Side-chain mutations in a minibinder against a DUF3467 protein

The target is a DUF3467 domain-containing protein from a Gemmatimonadota bacterium, possibly one domain of a longer chain.

Target sequence: MKKENKADGLDEATLGGYTEVHERPPAFEGSDGFPYTVSVEIETSKDLEAPYIVYLVFPRWASTGLGITGHLQTPILYREKTREQAEIAISMLKLSDIKLLLEEGIASDHDD

Starting 80-residue minibinder: MKKSMSNKELDELADELAEEALEEEGYESFEEAIESLFSVAKEVLEELGFPESEENEDIYRQMNYFLNLMYYLKLRRRNR

A model of the two together, with the target as the first chain:
């Protein structure tokens, strides 16, 4: 499958589209001055109707780009019945929305 | 003209090395583990034809990136 010039499907503005094209997670500059990447986390829960929970983790990198100094994470974003449904839901998330989630995490971390 | 390693190939190598490191255990810090993992990765890259040099600097920088990311996330998942 060609990864560029997608007129009918793959959208690089979504997490799924970006990752498929670049084969690495997107990176963001946080308002706190640190670079972050994003990782999808899918876990099982005890909820028998929607056992798959999905959230994001944002590793924080040193300003040199060498080494991870910590991370932020979001609340649960999706609860789905199957892993595939969880993966589809999170893959459609826009990078602009992910940046907002990152900034919410930075703000919460700063309030401690 | 120079051969290269794709992000997918580097990610897969990092996945393998990080998983092996978790199984062995025994590192005192994240930094110590990464130094050890990167040392092993350098040996693998040299065997694949990518010795540490100015022309391969980007491959080594990306290898370090994927090792840090993969090992950190695997540790987090194990400890949560």
């Amino acid at each position: 499958m060609k990864k560029e010039n997608k007129a009918d499907g793959l959208d690089e503005a979504t997490l799924g589209g970006y990752t498929e094209v670049h084969e690495r997670p997107p990176a963001f500059e946080g308002s706190d001055g640190f670079p972050y990447t994003v990782s999808v986390e899918i876990e099982t829960s005890k909820d028998l109707e929607a056992p798959y929970i999905v959230y994001l983790v944002f590793p924080r990198w040193a300003s040199t780009g060498l080494g991870i100094t910590g991370h932020l994470q979001t609340p649960i974003l999706y609860r789905e019945k199957t892993r595939e449904q969880a993966e589809i839901a999170i893959s459609m998330l826009k990078l602009s929305d992910i940046k907002l989630l990152l900034e919410e995490g930075i703000a919460s971390d700063h309030d401690d | 003209m120079k051969k290269s390693m794709s992000n997918k190939e580097l990610d897969e190598l990092a996945d393998e090395l990080a998983e092996e490191a978790l199984e062995e255990e025994g590192y005192e810090s994240f930094e110590e583990a990464i130094e050890s993992l990167f040392s092993v990765a350098k040996e693998v890259l040299e065997e694949l034809g990518f010795p540490e040099s100015e022309e391969n600097e980007d491959i080594y920088r990306q290898m370090n990136y994927f090792l840090n990311l993969m090992y950190y996330l695997k540790l987090r998942r194990r400890n949560r």

The site combines strand residues of the target, including T37, S39, E41, E43, Y55, V57, P59, W61 and H71, with the H22–P25 segment and a loop bearing I68. The binder meets it mainly through helix 3, and helix 1 reaches toward H22 and E23. Every structure, gain and loss described here is calculated rather than measured. Each candidate is compared with the template, the best design so far, which is initially the starting sequence.

Y72H, in binder helix 3, underperforms in silico. Histidine keeps the tyrosine's hydrogen bond to target H71 and its contacts with I68 and G70, and adds P59. However, it no longer rests against H71, and binder N68 loses target I68. The smaller ring probably fills this surface less well.

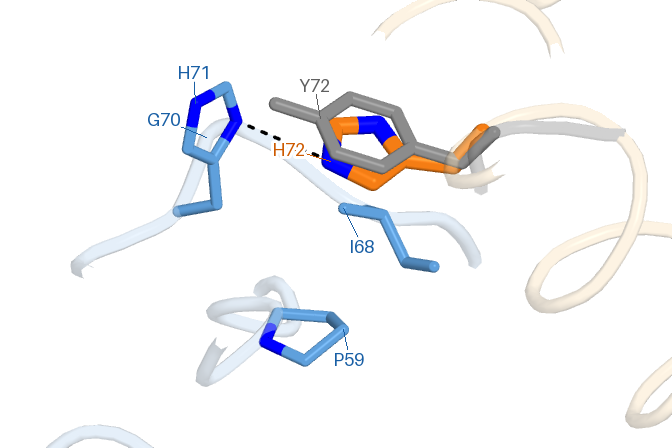
Y72H beside target P59, I68, G70 and H71, with the old side chain gray, the new one orange and target residues blue. Here and below, any dashes link polar atoms that lie close in one sampled model; a bond that most other predictions lack is treated as absent in the text.

N7F, in helix 1, gives a predicted loss. Asparagine hydrogen-bonds to the backbone of target H22 and lies against E23. Phenylalanine touches E23 and R24 but has no polar group, and the added contact apparently cannot replace the hydrogen bond.

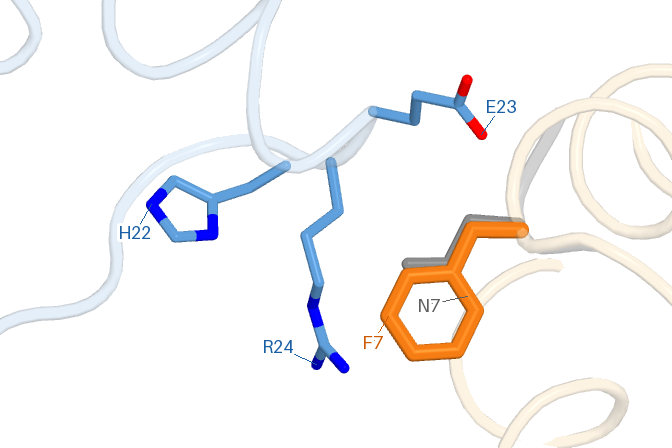
N7F beside target H22, E23 and R24.

With N7S, the modelled interaction gets much weaker. Serine makes no lasting contact with the target. The backbone hydrogen bond from binder K8 to target E23 also disappears, as does the contact of binder F66 with target R24. Serine can form hydrogen bonds but seems too short to secure this edge.

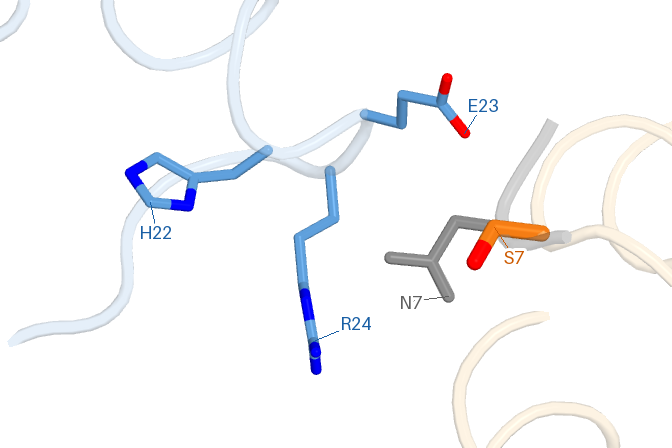
N7S with target H22, E23 and R24.

L69F, in helix 3, is strongly disfavored by the calculation. Phenylalanine retains the leucine's contacts with target P25, P59 and W61 and adds T37, while binder R77 stops lying against target E41. The bulkier ring may disturb how the helix sits, despite touching more of the target.

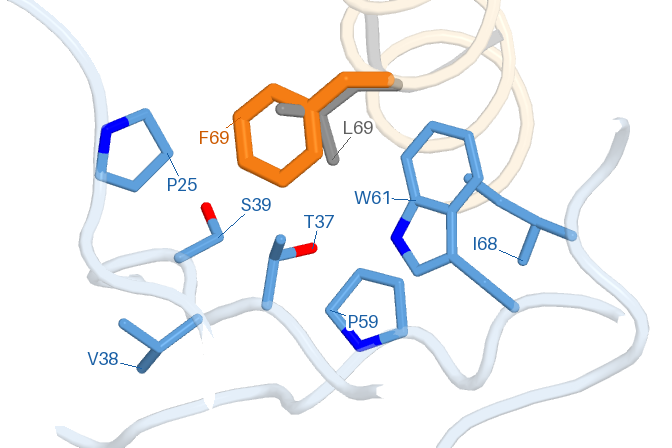
L69F among target P25, T37, P59 and W61.

S6N/F30M produces a large predicted loss. Binder loop residue 6 gives up a marginal contact with target E23, and residue 30, in helix 2, only grazes target I68 before and after. Elsewhere, binder R76 loses its hydrogen bond to target Y55, and R77 its close fit against E41. The local contacts do not explain the drop, and neither mutation can be singled out.

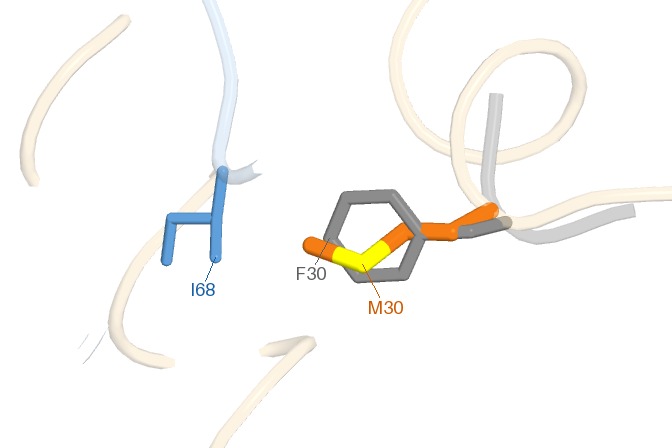
F30M near target I68.

The S6N/R77Q candidate underperforms the template in silico. Residue 6 remains at the fringe of target E23. In helix 3, R77 hydrogen-bonds to target S39 and forms a salt bridge with E41, whereas neutral glutamine merely brushes E41 and E43. The missing charge is a plausible cause, although S6N may contribute.

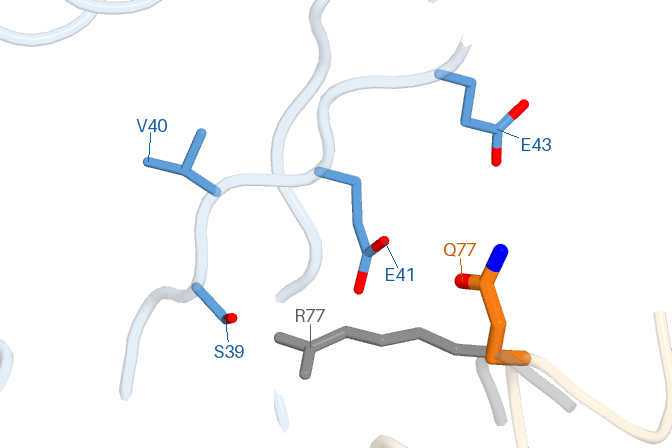
R77Q near target S39, E41 and E43.

For L73V, the calculation gives a large loss. The helix 3 leucine rests against target S39, but the shorter valine hardly reaches S39 or E41. Binder R77 gains a hydrogen bond to the backbone of target V40, while binder L69 loses W61. Leucine's reach, and its greater tendency to form helices, may help keep this face seated.

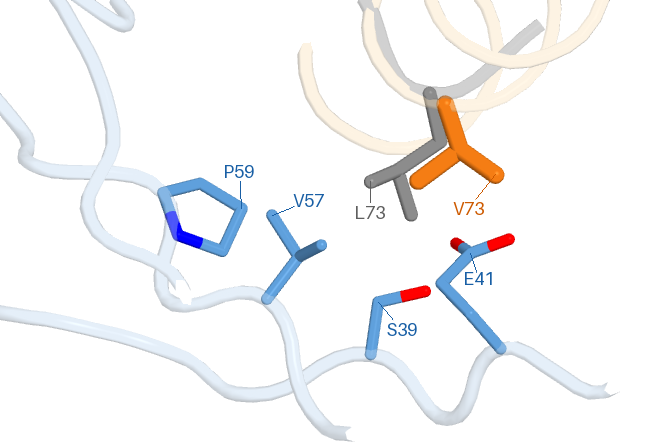
L73V beside target S39, E41, V57 and P59.

N68Y makes the modelled interaction far weaker. The helix 3 asparagine fits against target W61 and I68, and with tyrosine the binder can no longer be placed reliably. Crowding by the large ring is a reasonable inference, but there are no dependable contacts to confirm it.

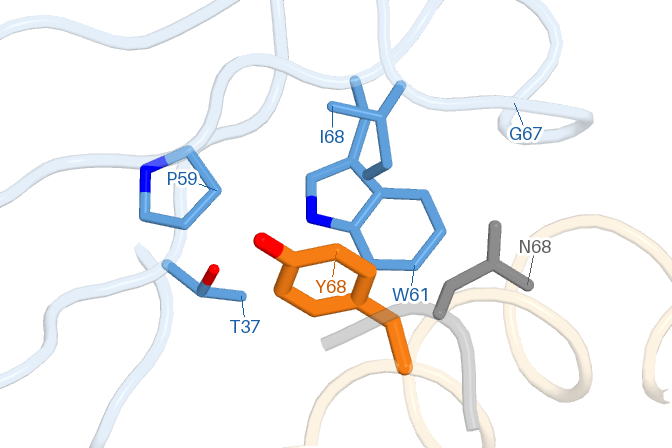
N68Y near target W61, G67 and I68.

N7E is disfavored by the calculation. Glutamate forms a salt bridge with target R24, and binder N64 gains a hydrogen bond to the backbone of target L66. However, the bonds from residue 7 to H22 and from binder K8 to E23 both vanish. Like phenylalanine and serine, glutamate fails to reproduce the asparagine's bond to H22, suggesting that this bond matters.

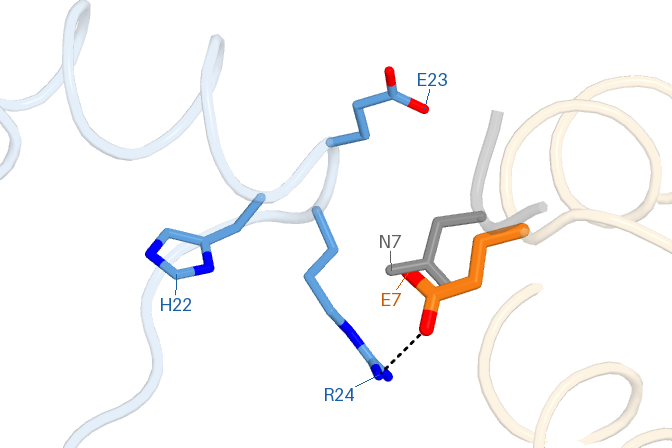
N7E alongside target H22, E23 and R24.

K8R/Q62E outperforms the template in silico. In helix 1, arginine keeps the lysine's backbone hydrogen bond to target E23 and adds close packing and a salt bridge with that residue. In helix 3, glutamate turns a glancing contact with target R24 into a salt bridge. Both mutations complement the target's charges, though their contributions cannot be separated. This candidate becomes the template.

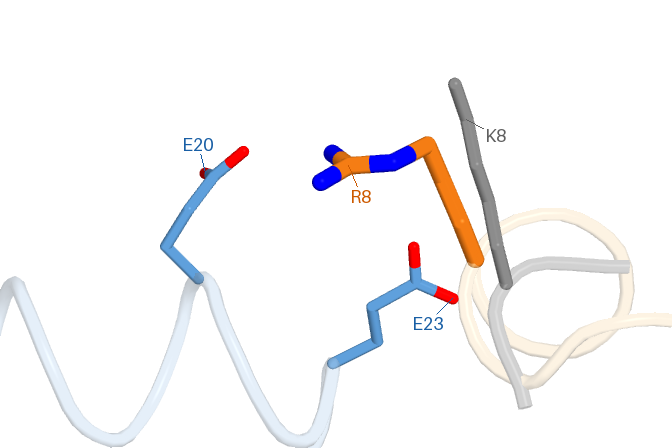
K8R near target E20 and E23.

R76D brings a large predicted loss. The helix 3 arginine hydrogen-bonds to target Y55 and Q73 and lies along V57 and H71. The aspartate variant has no reliable binding geometry. Aspartate is probably too short for those partners, and it brings negative charge near target E41 and E43.

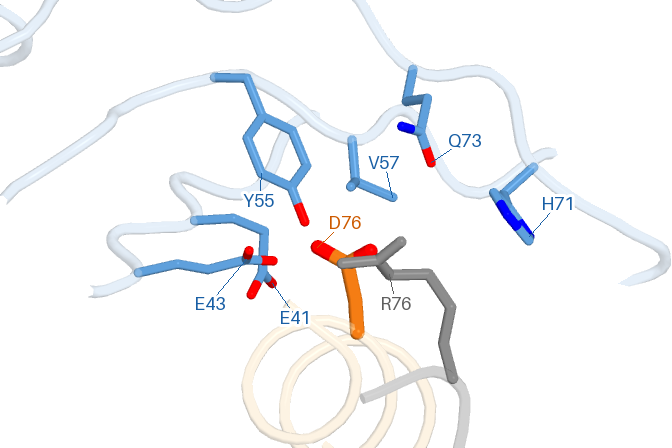
R76D laid onto the template's pose, with target E41, Y55, V57, H71 and Q73.

With L69A, the modelled interaction weakens sharply. The arrangement of the complex becomes uncertain, and a methyl group is unlikely to span target P25, P59 and W61 as leucine does. Together with L69F, this suggests a hydrophobic patch that suits a side chain of intermediate size.

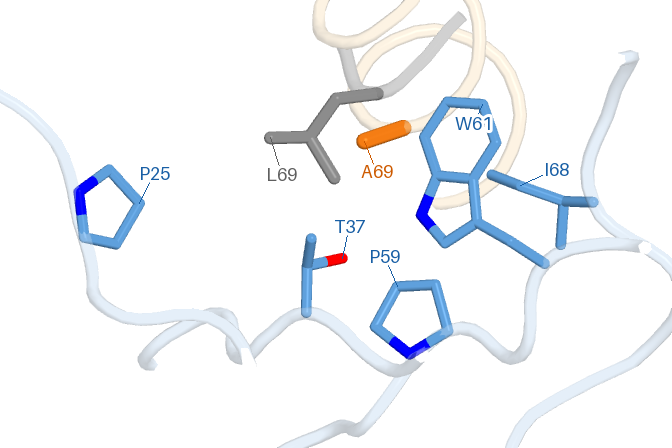
L69A among target P25, P59 and W61.

R8A/Y72R is heavily disfavored by the calculation, which finds no convincing placement for the binder. Alanine cannot make the salt bridge to target E23, and arginine replaces the aromatic ring that covers target I68, G70 and H71 with a flexible, charged chain. Either mutation, or both, could be responsible.

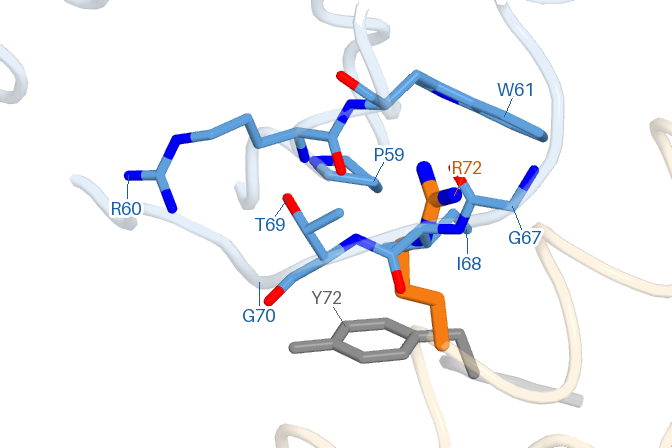
Y72R laid onto the template's pose, near target P59, W61, I68 and G70.

R80E, at the binder's C-terminus, underperforms by a wide margin in silico. Arginine lies against target E43 and forms a salt bridge with it, while the glutamate variant cannot be positioned with confidence. Replacing attraction with repulsion probably accounts for the effect, even at the tip of the chain.

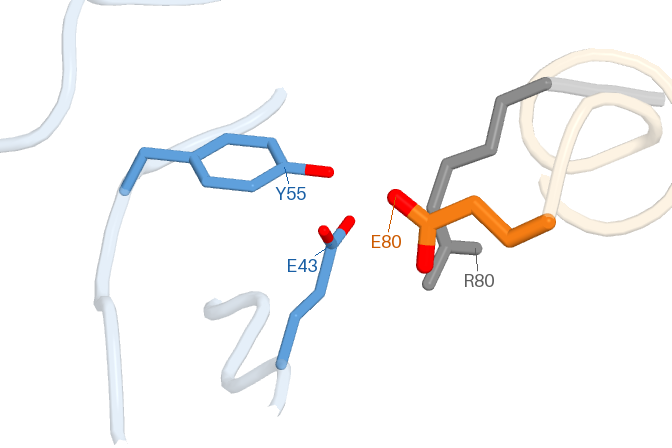
R80E laid onto the template's pose, beside target E43 and Y55.

N7V/R76K results in a large predicted loss, and the model settles on no trustworthy complex. Valine lacks the amide that bonds to target H22. Lysine preserves the positive charge at 76 but lacks the broad guanidinium group that can engage both target Y55 and Q73. The two effects cannot be disentangled.

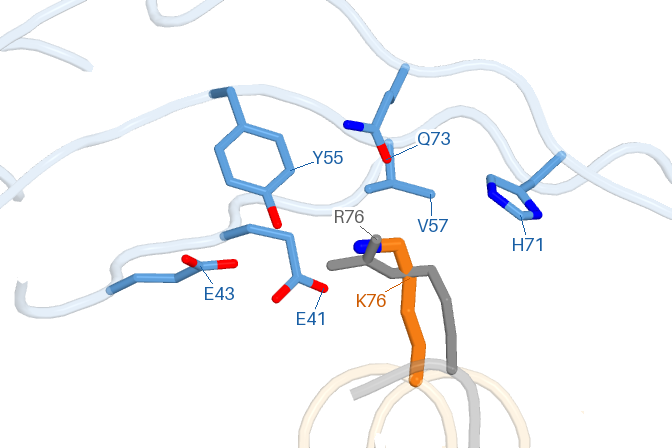
R76K with target E41, Y55, V57, H71 and Q73.

Y65F, in helix 3, yields a predicted gain. In the template, tyrosine contacts target R24, P25 and W61 without hydrogen-bonding to the target. Phenylalanine keeps these contacts and also reaches T37, and binder R80 gains a hydrogen bond to target Y55. Removing the hydroxyl may let the ring settle better into this largely nonpolar patch. The mutation is carried forward.

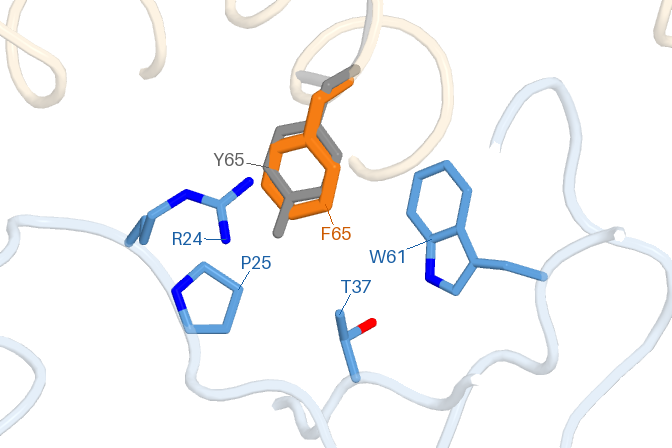
Y65F among target R24, P25, T37 and W61.

The best design overall is K8R/Q62E/Y65F. It far outperforms the starting design in silico, and its interface is predicted with confidence.

Final sequence: MKKSMSNRELDELADELAEEALEEEGYESFEEAIESLFSVAKEVLEELGFPESEENEDIYREMNFFLNLMYYLKLRRRNR

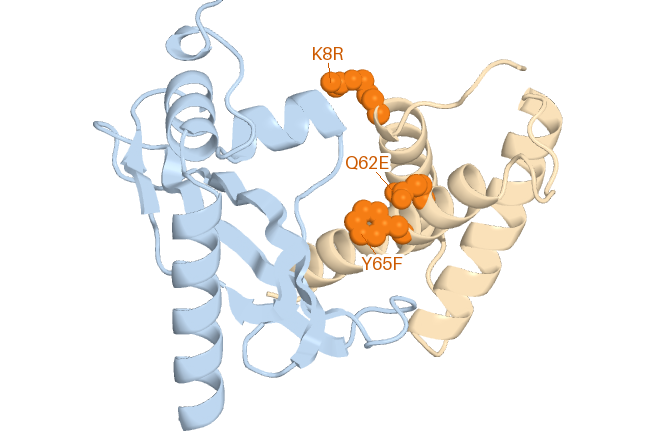
The final complex, with the target pale blue, the binder pale orange and side chains that differ from the start as orange spheres.

The predictions favor a binder whose helix 3 fits closely over the target's central patch. Phenylalanine at 65 and leucine at 69 cover target P25 and W61, with compact asparagine at 68, tyrosine at 72 against target I68, G70 and H71, and leucine at 73 against S39. They also favor complementary polar groups on either side. At one end, binder N7 bonds to the backbone of target H22, while R8 and E62, tested as a pair, match E23 and R24. At the other, binder R76 engages target Y55 and Q73, and R77 and R80 pair with E41 and E43. The calculations argue against negative charge at 76 or 80, added bulk at 68 or 69, smaller side chains at 69, 72 or 73, and trading the hydrogen bond of N7 for other contacts.